# Fitting a nanobody to a charged beta-sandwich surface

The chemical problem at this site was its mixture of surfaces. Acidic and basic side chains lay close together on beta strands, among polar backbone groups and a few leucines. Covering such a patch strips water from polar groups, which is costly unless they find new partners.

The target was an LtfC/p132/Gp6 beta-sandwich domain-containing protein from Actinomycetes: MTDIRRPTPTGNLNLPTVGDFTVSYEFSDGSDFPSAAELYFLIGRASGPQTRWDFTINGGVATLKIESEAVAQVKPQTPFWLMLGDLSTSPSTELEILTGRVKKVNANG

The starting nanobody was: QLQLVESGGGLVQAGGSMRLSCAASRNIDDFQVGWHRQAPGKQRELVAKIQDDNPNYADSVKGRFTISRDNTKNTVYLQMNSLKVEDTAVYYCAARERNGFDYYWGQGTQVTVSS

Predicted complex (target, then binder):
């Protein structure tokens, strides 16, 4: 069946100007991630070098921590995608959850 | 580059146990590592993976299989208990750097479960 798919939602990836970046995702209904799931950011233009930042998945919670040195290397306005992959088949399937641009933010504004 | 070599496969009776090993050619601390399997005529499927000491299992093996790793030996293990004929497949070790795109695959080891 072919789904008519809405455009991928857009938003900012808010990275701190100083310090580590941490984020967690979970489903609003408390469901676990599928057992073969991967969740990750792709950062960088599709035509150029990209960086992958993987989440660690524990049941229903996906958690990411990126050390400040790596966070600092990502420039403002860099495009990103939040990707949900499914390794249950080969090749894996990929779904874009969110896309947009990096925004550098101060922890206290 | 990374080389992965599986061992431990063979013939086992249903209800039995077997442990697979995957030796990596270098340190794999920053990798997602896992086991996949492919039965004849079927697509390869994930069995288990582990990243940051958090394992994830396919539904078909939960409670029967355990993935683990020993980073001091650069080795990943798959303990398979309560084996079923349906578990018969070639088992492949796979690894990917946490922040990388390239998967590295072993050559596979045959597991055959007889009734």
């Amino acid at each position: 069946m072919t789904d008519i798919r809405r455009p991928t939602p857009t938003g900012n990836l808010n990275l701190p100007t100083v310090g580590d970046f941490t984020v967690s995702y979970e489903f609003s209904d408390g469901s676990d991630f599928p057992s073969a799931a991967e969740l990750y950011f792709l950062i960088g233009r599709a035509s150029g070098p990209q960086t992958r930042w993987d989440f660690t998945i524990n049941g229903g919670v996906a958690t990411l921590k990126i050390e400040s040195e790596a966070v600092a290397q990502v420039k403002p306005q860099t495009p990103f995608w939040l990707m949900l992959g499914d390794l249950s088949t080969s090749p894996s399937t990929e779904l874009e959850i969110l896309t947009g641009r990096v925004k550098k933010v101060n922890a206290n504004g | 580059q990374l080389q992965l070599v599986e061992s431990g496969g063979g013939l086992v009776q249903a209800g039995g146990s077997m442990r697979l090993s995957c030796a990596a050619s270098r340190n794999i601390d920053d990798f997602q590592v896992g086991w996949h399997r492919q039965a004849p005529g079927k697509q390869r499927e994930l069995v288990a993976k582990i990243q940051d000491d958090n394992p994830n299992y396919a539904d078909s093996v939960k409670g029967r299989f355990t993935i683990s790793r020993d980073n001091t030996k650069n080795t990943v293990y798959l303990q398979m208990n309560s084996l079923k004929v349906e578990d018969t497949a070639v088992y492949y070790c796979a690894a990917r750097e946490r922040n990388g795109f390239d998967y590295y695959w072993g050559q596979g080891t045959q597991v055959t479960v007889s009734s």

All structures and all gains or losses in binding came from computation, and none was checked by experiment. Numbering runs sequentially along each chain and follows no antibody scheme. Each mutant was built on, and compared with, the best design so far, called the incumbent. Mutations were always in the nanobody, and target residues are labelled as such.

## 1. Q51->N and R96->N

Combining Q51->N in CDR2 with R96->N in CDR3 gave a large predicted loss of binding. Q51 had hydrogen-bonded to target T56 and the backbone of target F55, while R96 had formed salt bridges with target E38 and D54. The mutant could not be placed reliably. Asparagine is shorter than both residues and uncharged, so either mutation could have been responsible.

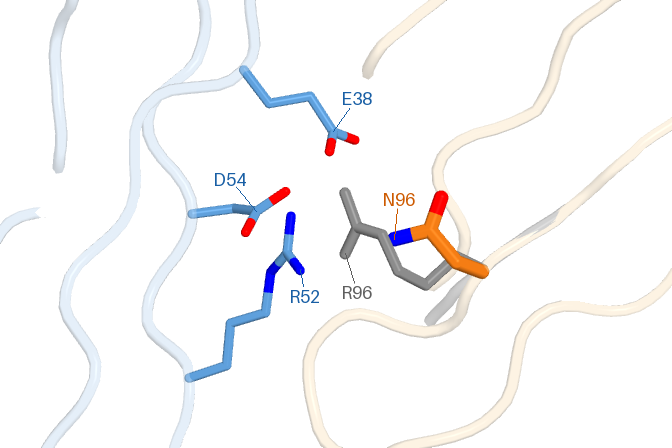
R96->N is overlaid on the incumbent's pose near target E38, R52 and D54, with the old side chain gray, the new one orange and target residues blue. The close-ups each come from a single predicted structure, whose polar contacts are dashed; the discussion ignores those that don't recur across predictions.

## 2. Y103->E

With Y103->E in CDR3, predicted affinity decreased. The tyrosine had made a hydrogen bond to target E38, and no dependable binding arrangement emerged without it. Glutamate probably replaced that bond with repulsion between two carboxylates.

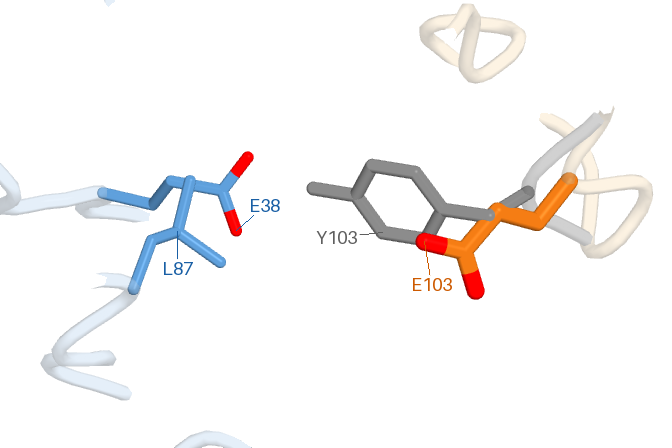
Y103->E is overlaid on the incumbent's pose beside target E38 and L87.

## 3. R98->Y and N99->Y

The CDR3 pair R98->Y and N99->Y left the nanobody far less likely to bind, by the model. R98 had only grazed target R52 and D54, whereas N99 had rested against target R52. The mutant's position was uncertain. Adjacent aromatic rings may have crowded the loop, though this comparison could not separate their effects.

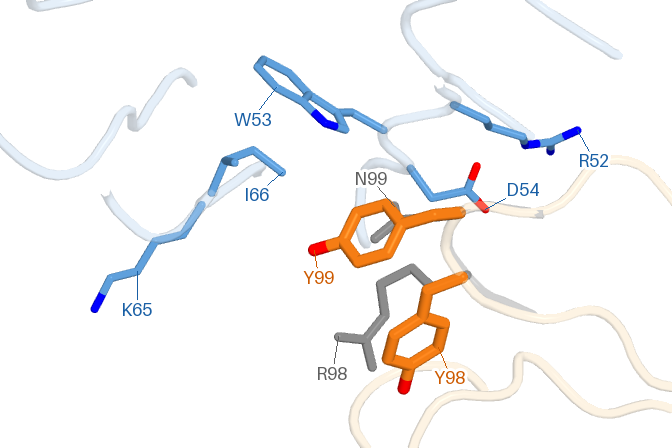
R98->Y and N99->Y are superimposed on the incumbent's pose near target R52, W53 and D54.

## 4. Q32->N

Q32->N in CDR1 brought a predicted gain, and this mutant became the incumbent. The shorter amide gave up a hydrogen bond to target E38 and only brushed target D54. The whole nanobody shifted, bringing framework Q43 and R44 against target S88, with R44 also bonding to the backbone of target L87.

In exchange, L46 left target A36, K49 lost its bond to the backbone of target A37, and D52 lost its bond to target T56. The benefit may have come from this repositioning, since the local contacts did not explain it.

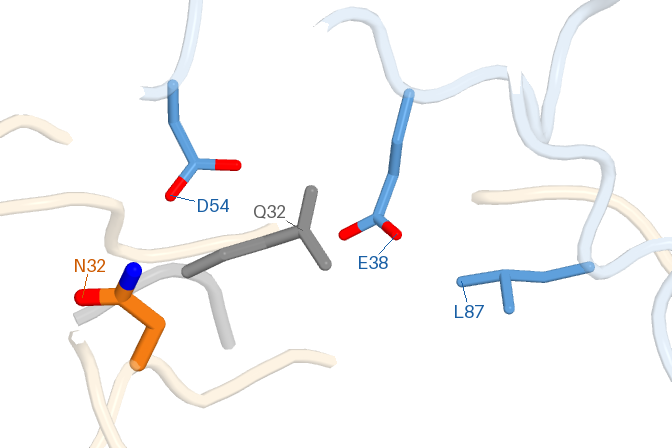
Q32->N is shown with target E38, D54 and L87.

## 5. R98->Y

On its own, R98->Y left predicted affinity about the same and was not kept. Tyrosine retained a marginal contact with target D54. The nanobody moved, losing the Q43 and R44 contacts while restoring those of L46 and K49 and bringing Q51 against target T56. This tolerance pointed to N99->Y as the likelier problem in mutant 3, although the backgrounds differed.

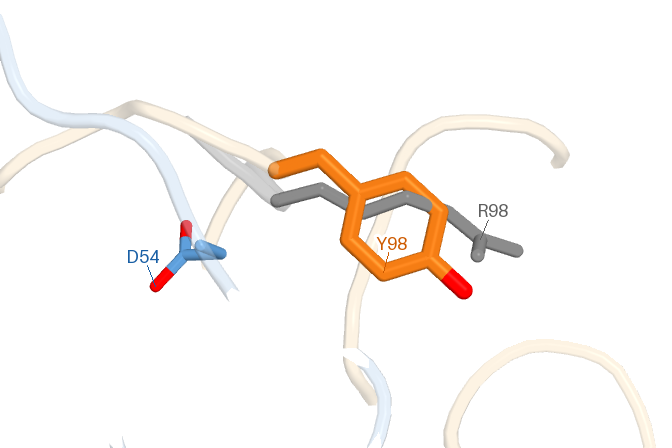
R98->Y appears beside target D54, with the incumbent laid onto the mutant's pose.

## 6. R96->K and F101->K

Introducing R96->K and F101->K into CDR3 decreased predicted affinity sharply. R96 had paired with target D54 while lying against the positive target R52, and F101 had contacted target L42. No convincing complex resulted. Lysine preserves arginine's charge without its broad hydrogen-bonding group, and at 101 it would put a charge next to leucine. Either could have hurt.

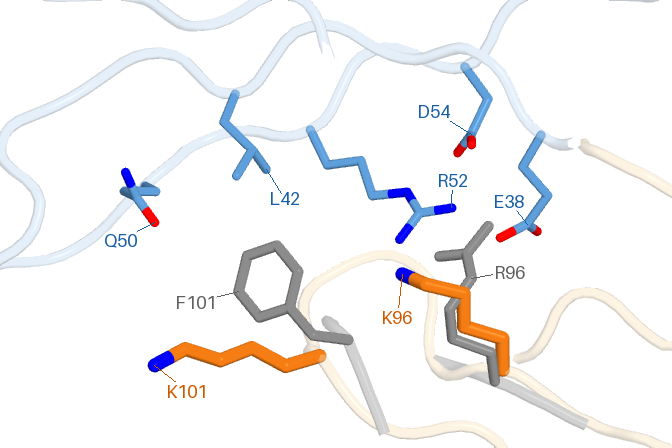
R96->K and F101->K are overlaid on the incumbent's pose with target E38, L42, Q50, R52 and D54.

## 7. D30->N and Q51->E

D30->N in CDR1 and Q51->E in CDR2 together produced a large predicted loss. D30 had no persistent target contact, but Q51 had lain against target D54 and bonded to the backbone of target F55. The mutant had no trustworthy placement. Q51->E was the stronger suspect, because it removed a hydrogen-bond donor and added negative charge beside an aspartate.

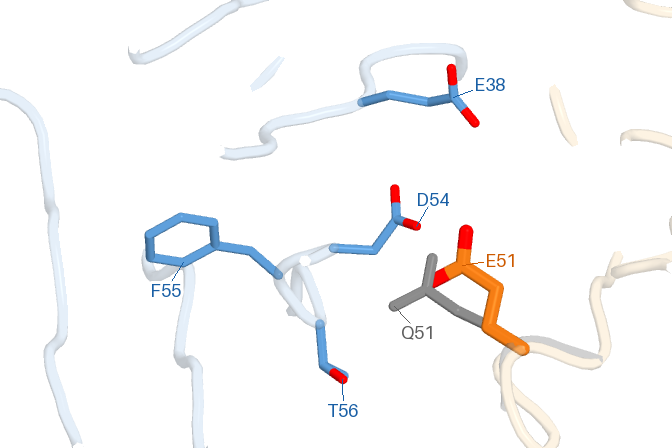
Q51->E is superimposed on the incumbent's pose near target E38, D54, F55 and T56.

## 8. N99->H and G100->R

Carrying N99->H and G100->R in CDR3, the nanobody was much less likely to bind, by the model. N99 had bonded to the backbone of target Q50 and R52, and the backbone of G100 had bonded to target R52. The mutant's binding geometry was unresolved. Such bonds require a close approach, which larger side chains plausibly obstructed.

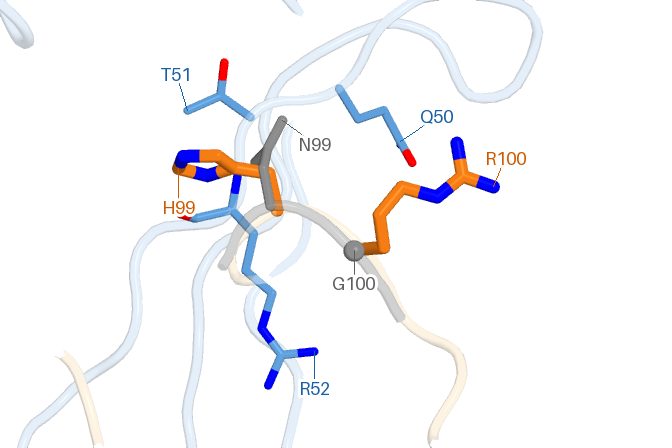
N99->H and G100->R are shown with target Q50, T51 and R52.

## 9. R96->Q and N99->T

After R96->Q and N99->T, predicted affinity fell steeply. Glutamine could not reproduce the salt bridge from R96 to target D54, and branched threonine lacked the amide of N99, which had bonded to the target backbone. Both were reasonable explanations, but there was no reliable complex to check them against.

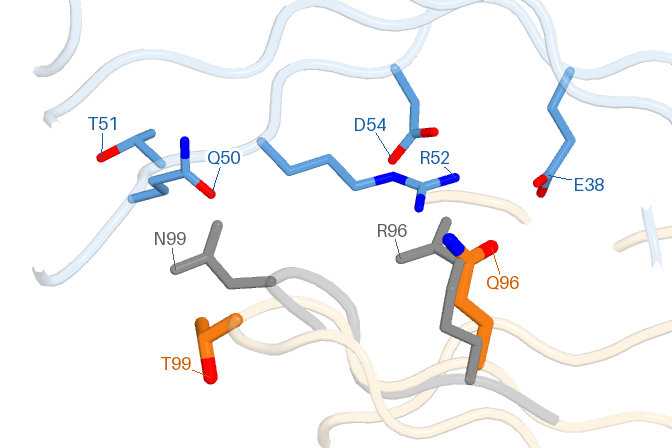
R96->Q and N99->T are overlaid on the incumbent's pose among target E38, Q50, T51, R52 and D54.

## 10. D30->N and D52->G

Pairing D30->N with D52->G increased predicted affinity, and both mutations were carried forward. Position 30 had no steady contact before or after. In CDR2, D52 had sat close to the likewise negative target D54, whereas glycine made no lasting contact.

The nanobody shifted, releasing Q43 and R44 from the target. L46 returned to target A36, K49 regained the backbone of target A37, and Q51 added a bond to the backbone of target I57. Relief of charge repulsion was a plausible cause, although neither mutation was tested alone.

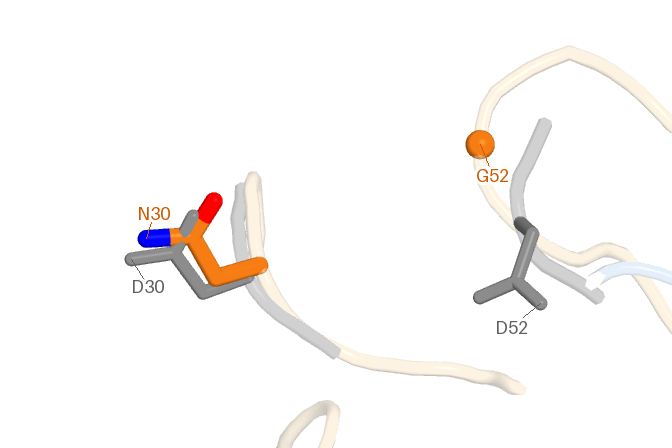
D30->N and D52->G are shown with the earlier nanobody laid onto the mutant's pose and no target residue close enough to draw.

## 11. K49->D

K49->D in CDR2 caused a large predicted loss. Lysine had donated a hydrogen bond to the backbone of target A37, and the mutant could not be positioned with confidence. Aspartate is shorter and cannot donate that bond, and it may also have been repelled by nearby target E38.

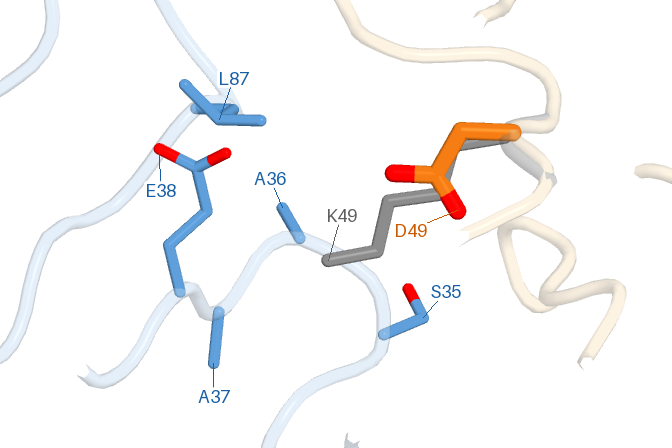
K49->D is overlaid on the incumbent's pose near target A36, A37, E38 and L87.

## 12. N99->R

N99->R made binding far less likely, by the model. In the incumbent, N99 had nestled against target R52 and formed hydrogen bonds with target D54 involving the backbones of both residues. No clear arrangement survived the mutation. Charge repulsion from target R52 may have contributed, but a need for a compact amide would also fit the double mutants carrying tyrosine, histidine or threonine here.

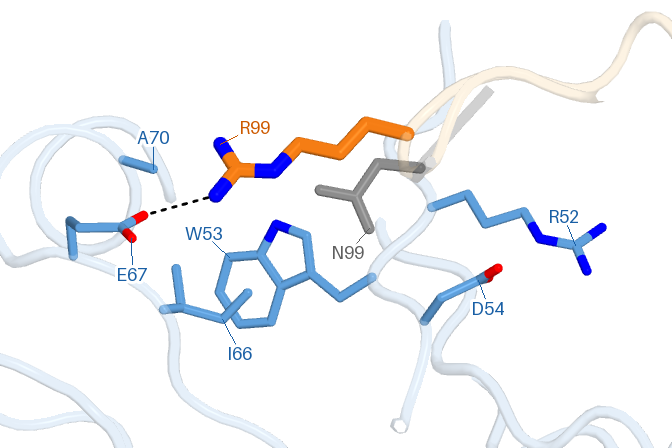
N99->R is shown with target residues including R52, W53 and D54.

## 13. N54->A and Y57->T

The CDR2 mutations N54->A and Y57->T yielded a predicted gain and passed into the new incumbent. N54 had touched target T56 and N58, and alanine kept only the latter contact. Y57 had bonded through its backbone to target S35, which threonine merely skimmed. Between them, N56 gained a bond to the backbone of target I57, suggesting that smaller neighbours let the loop sit better.

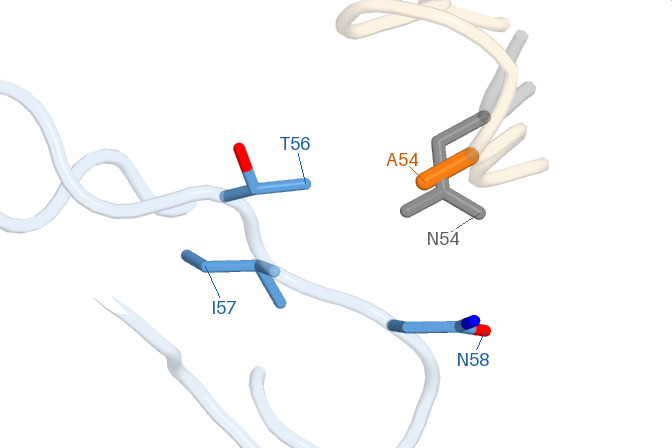
N54->A is shown beside target T56, I57 and N58.

## 14. K49->L and A58->T

With K49->L and A58->T in CDR2, predicted affinity decreased. Leucine contacted target L87 but gave up lysine's bond to the backbone of target A37, while position 58 stayed on the fringe of target S35. Q51 also lost its contact with target T56 and its bonds to the backbone of target F55 and I57. The added hydrophobic contact apparently did not repay the lost polar ones.

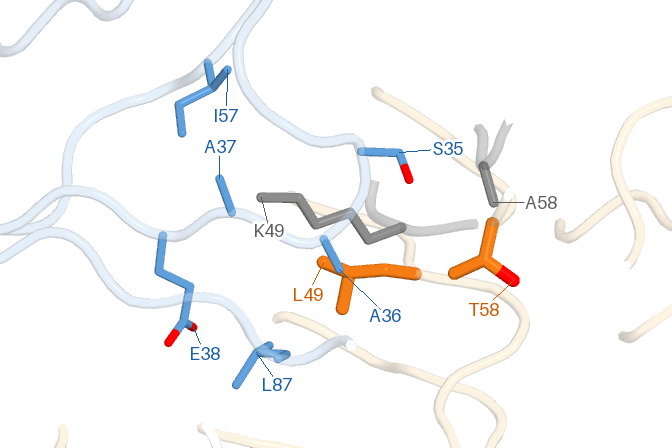
K49->L and A58->T appear with target residues including S35, A37, I57 and L87.

## 15. F101->Y

Adding a hydroxyl through F101->Y gave a predicted loss. Phenylalanine had lain against target L42, Q50 and R52, and tyrosine kept all but the glutamine contact. The hydroxyl may have nudged the ring aside or been costly to bury on this partly nonpolar patch.

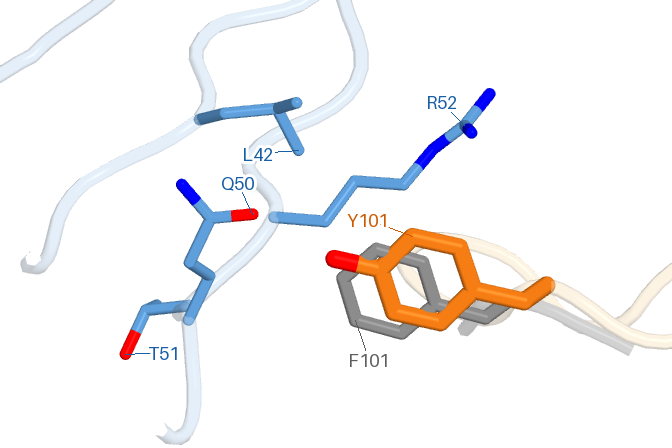
F101->Y is shown with target L42, Q50, T51 and R52.

## 16. Q51->E and Y103->R

The mutant bearing Q51->E and Y103->R was far less likely to bind, by the model. Q51 had bonded to the backbone of target F55 and I57, and Y103 to target E38. Arginine could in principle pair with that glutamate, yet no credible complex emerged. As in mutant 7, losing the donor at 51 was a likely contributor, but its effect was not isolated.

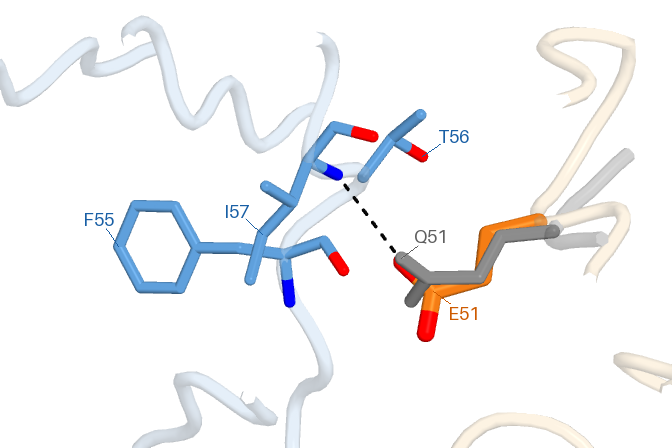
Q51->E is shown beside target F55, T56 and I57.

## 17. T57->Y

The reversion T57->Y decreased predicted affinity. It restored the backbone hydrogen bond to target S35, so direct contacts did not explain the result. It did show that threonine was preferred here with A54 present, which suggested that Y57->T had contributed to the gain in mutant 13.

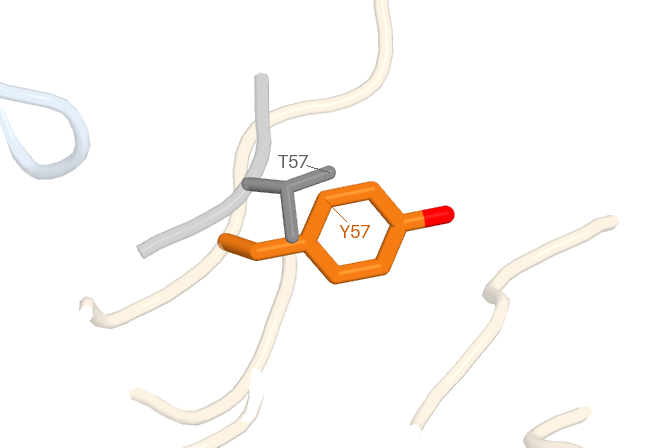
T57->Y is shown with no target residue near enough to draw.

## 18. R96->Y

R96->Y led to a large predicted loss. Arginine had bridged target E38 and D54, and the tyrosine mutant had no well-defined placement. Those salt bridges appeared to outweigh any repulsion from target R52. A need for arginine's reach, charge and shape also fitted the double mutants with asparagine, lysine or glutamine here.

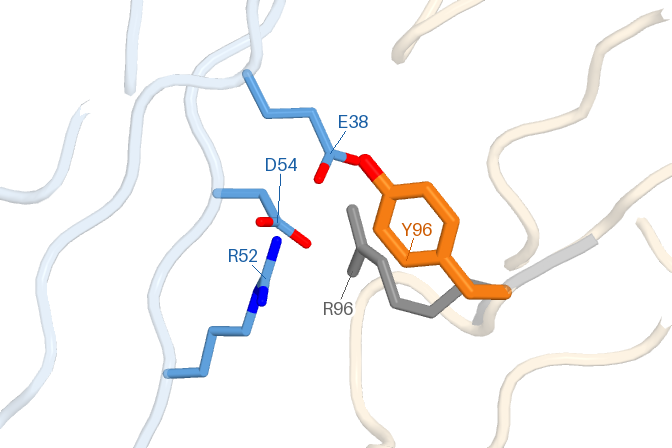
R96->Y is overlaid on the incumbent's pose with target E38, R52 and D54.

## The resulting design and the target's preferences

Mutant 13 was the best overall, with a large predicted gain over the start and a modelled interface of moderate confidence. It carried D30->N, Q32->N, D52->G, N54->A and Y57->T.

Its sequence was: QLQLVESGGGLVQAGGSMRLSCAASRNIDNFNVGWHRQAPGKQRELVAKIQGDAPNTADSVKGRFTISRDNTKNTVYLQMNSLKVEDTAVYYCAARERNGFDYYWGQGTQVTVSS

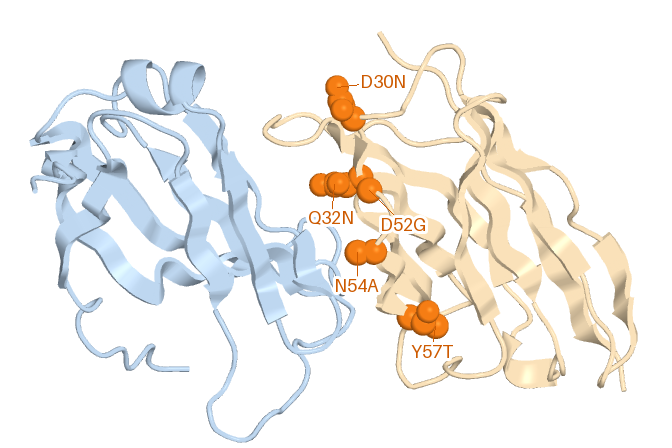
The final complex is shown with the target pale blue, the nanobody pale orange and side chains that differ from the start as orange spheres.

In CDR3, the predictions favored arginine at 96 to span target E38 and D54, a compact asparagine at 99 against target R52 and D54, and phenylalanine at 101 over target L42, Q50 and R52. They also favored tyrosine at 103 as a hydrogen-bond partner for target E38.

In CDR2, they favored side chains able to bond to the target's backbone: K49 to target A37, Q51 to target F55 and I57, and N56 to target I57. Framework L46 added a contact with target A36, although neither it nor N56 was varied. Around these positions, the preferred designs had smaller, neutral residues at 32, 52, 54 and 57.

The changes to avoid, by the model, were acids at 49 and 103, and probably at 51 and 52, along with bulk at 99, added polarity at 101 and replacement of R96. Every predicted gain came from adjusting the surrounding positions while keeping the main contact side chains.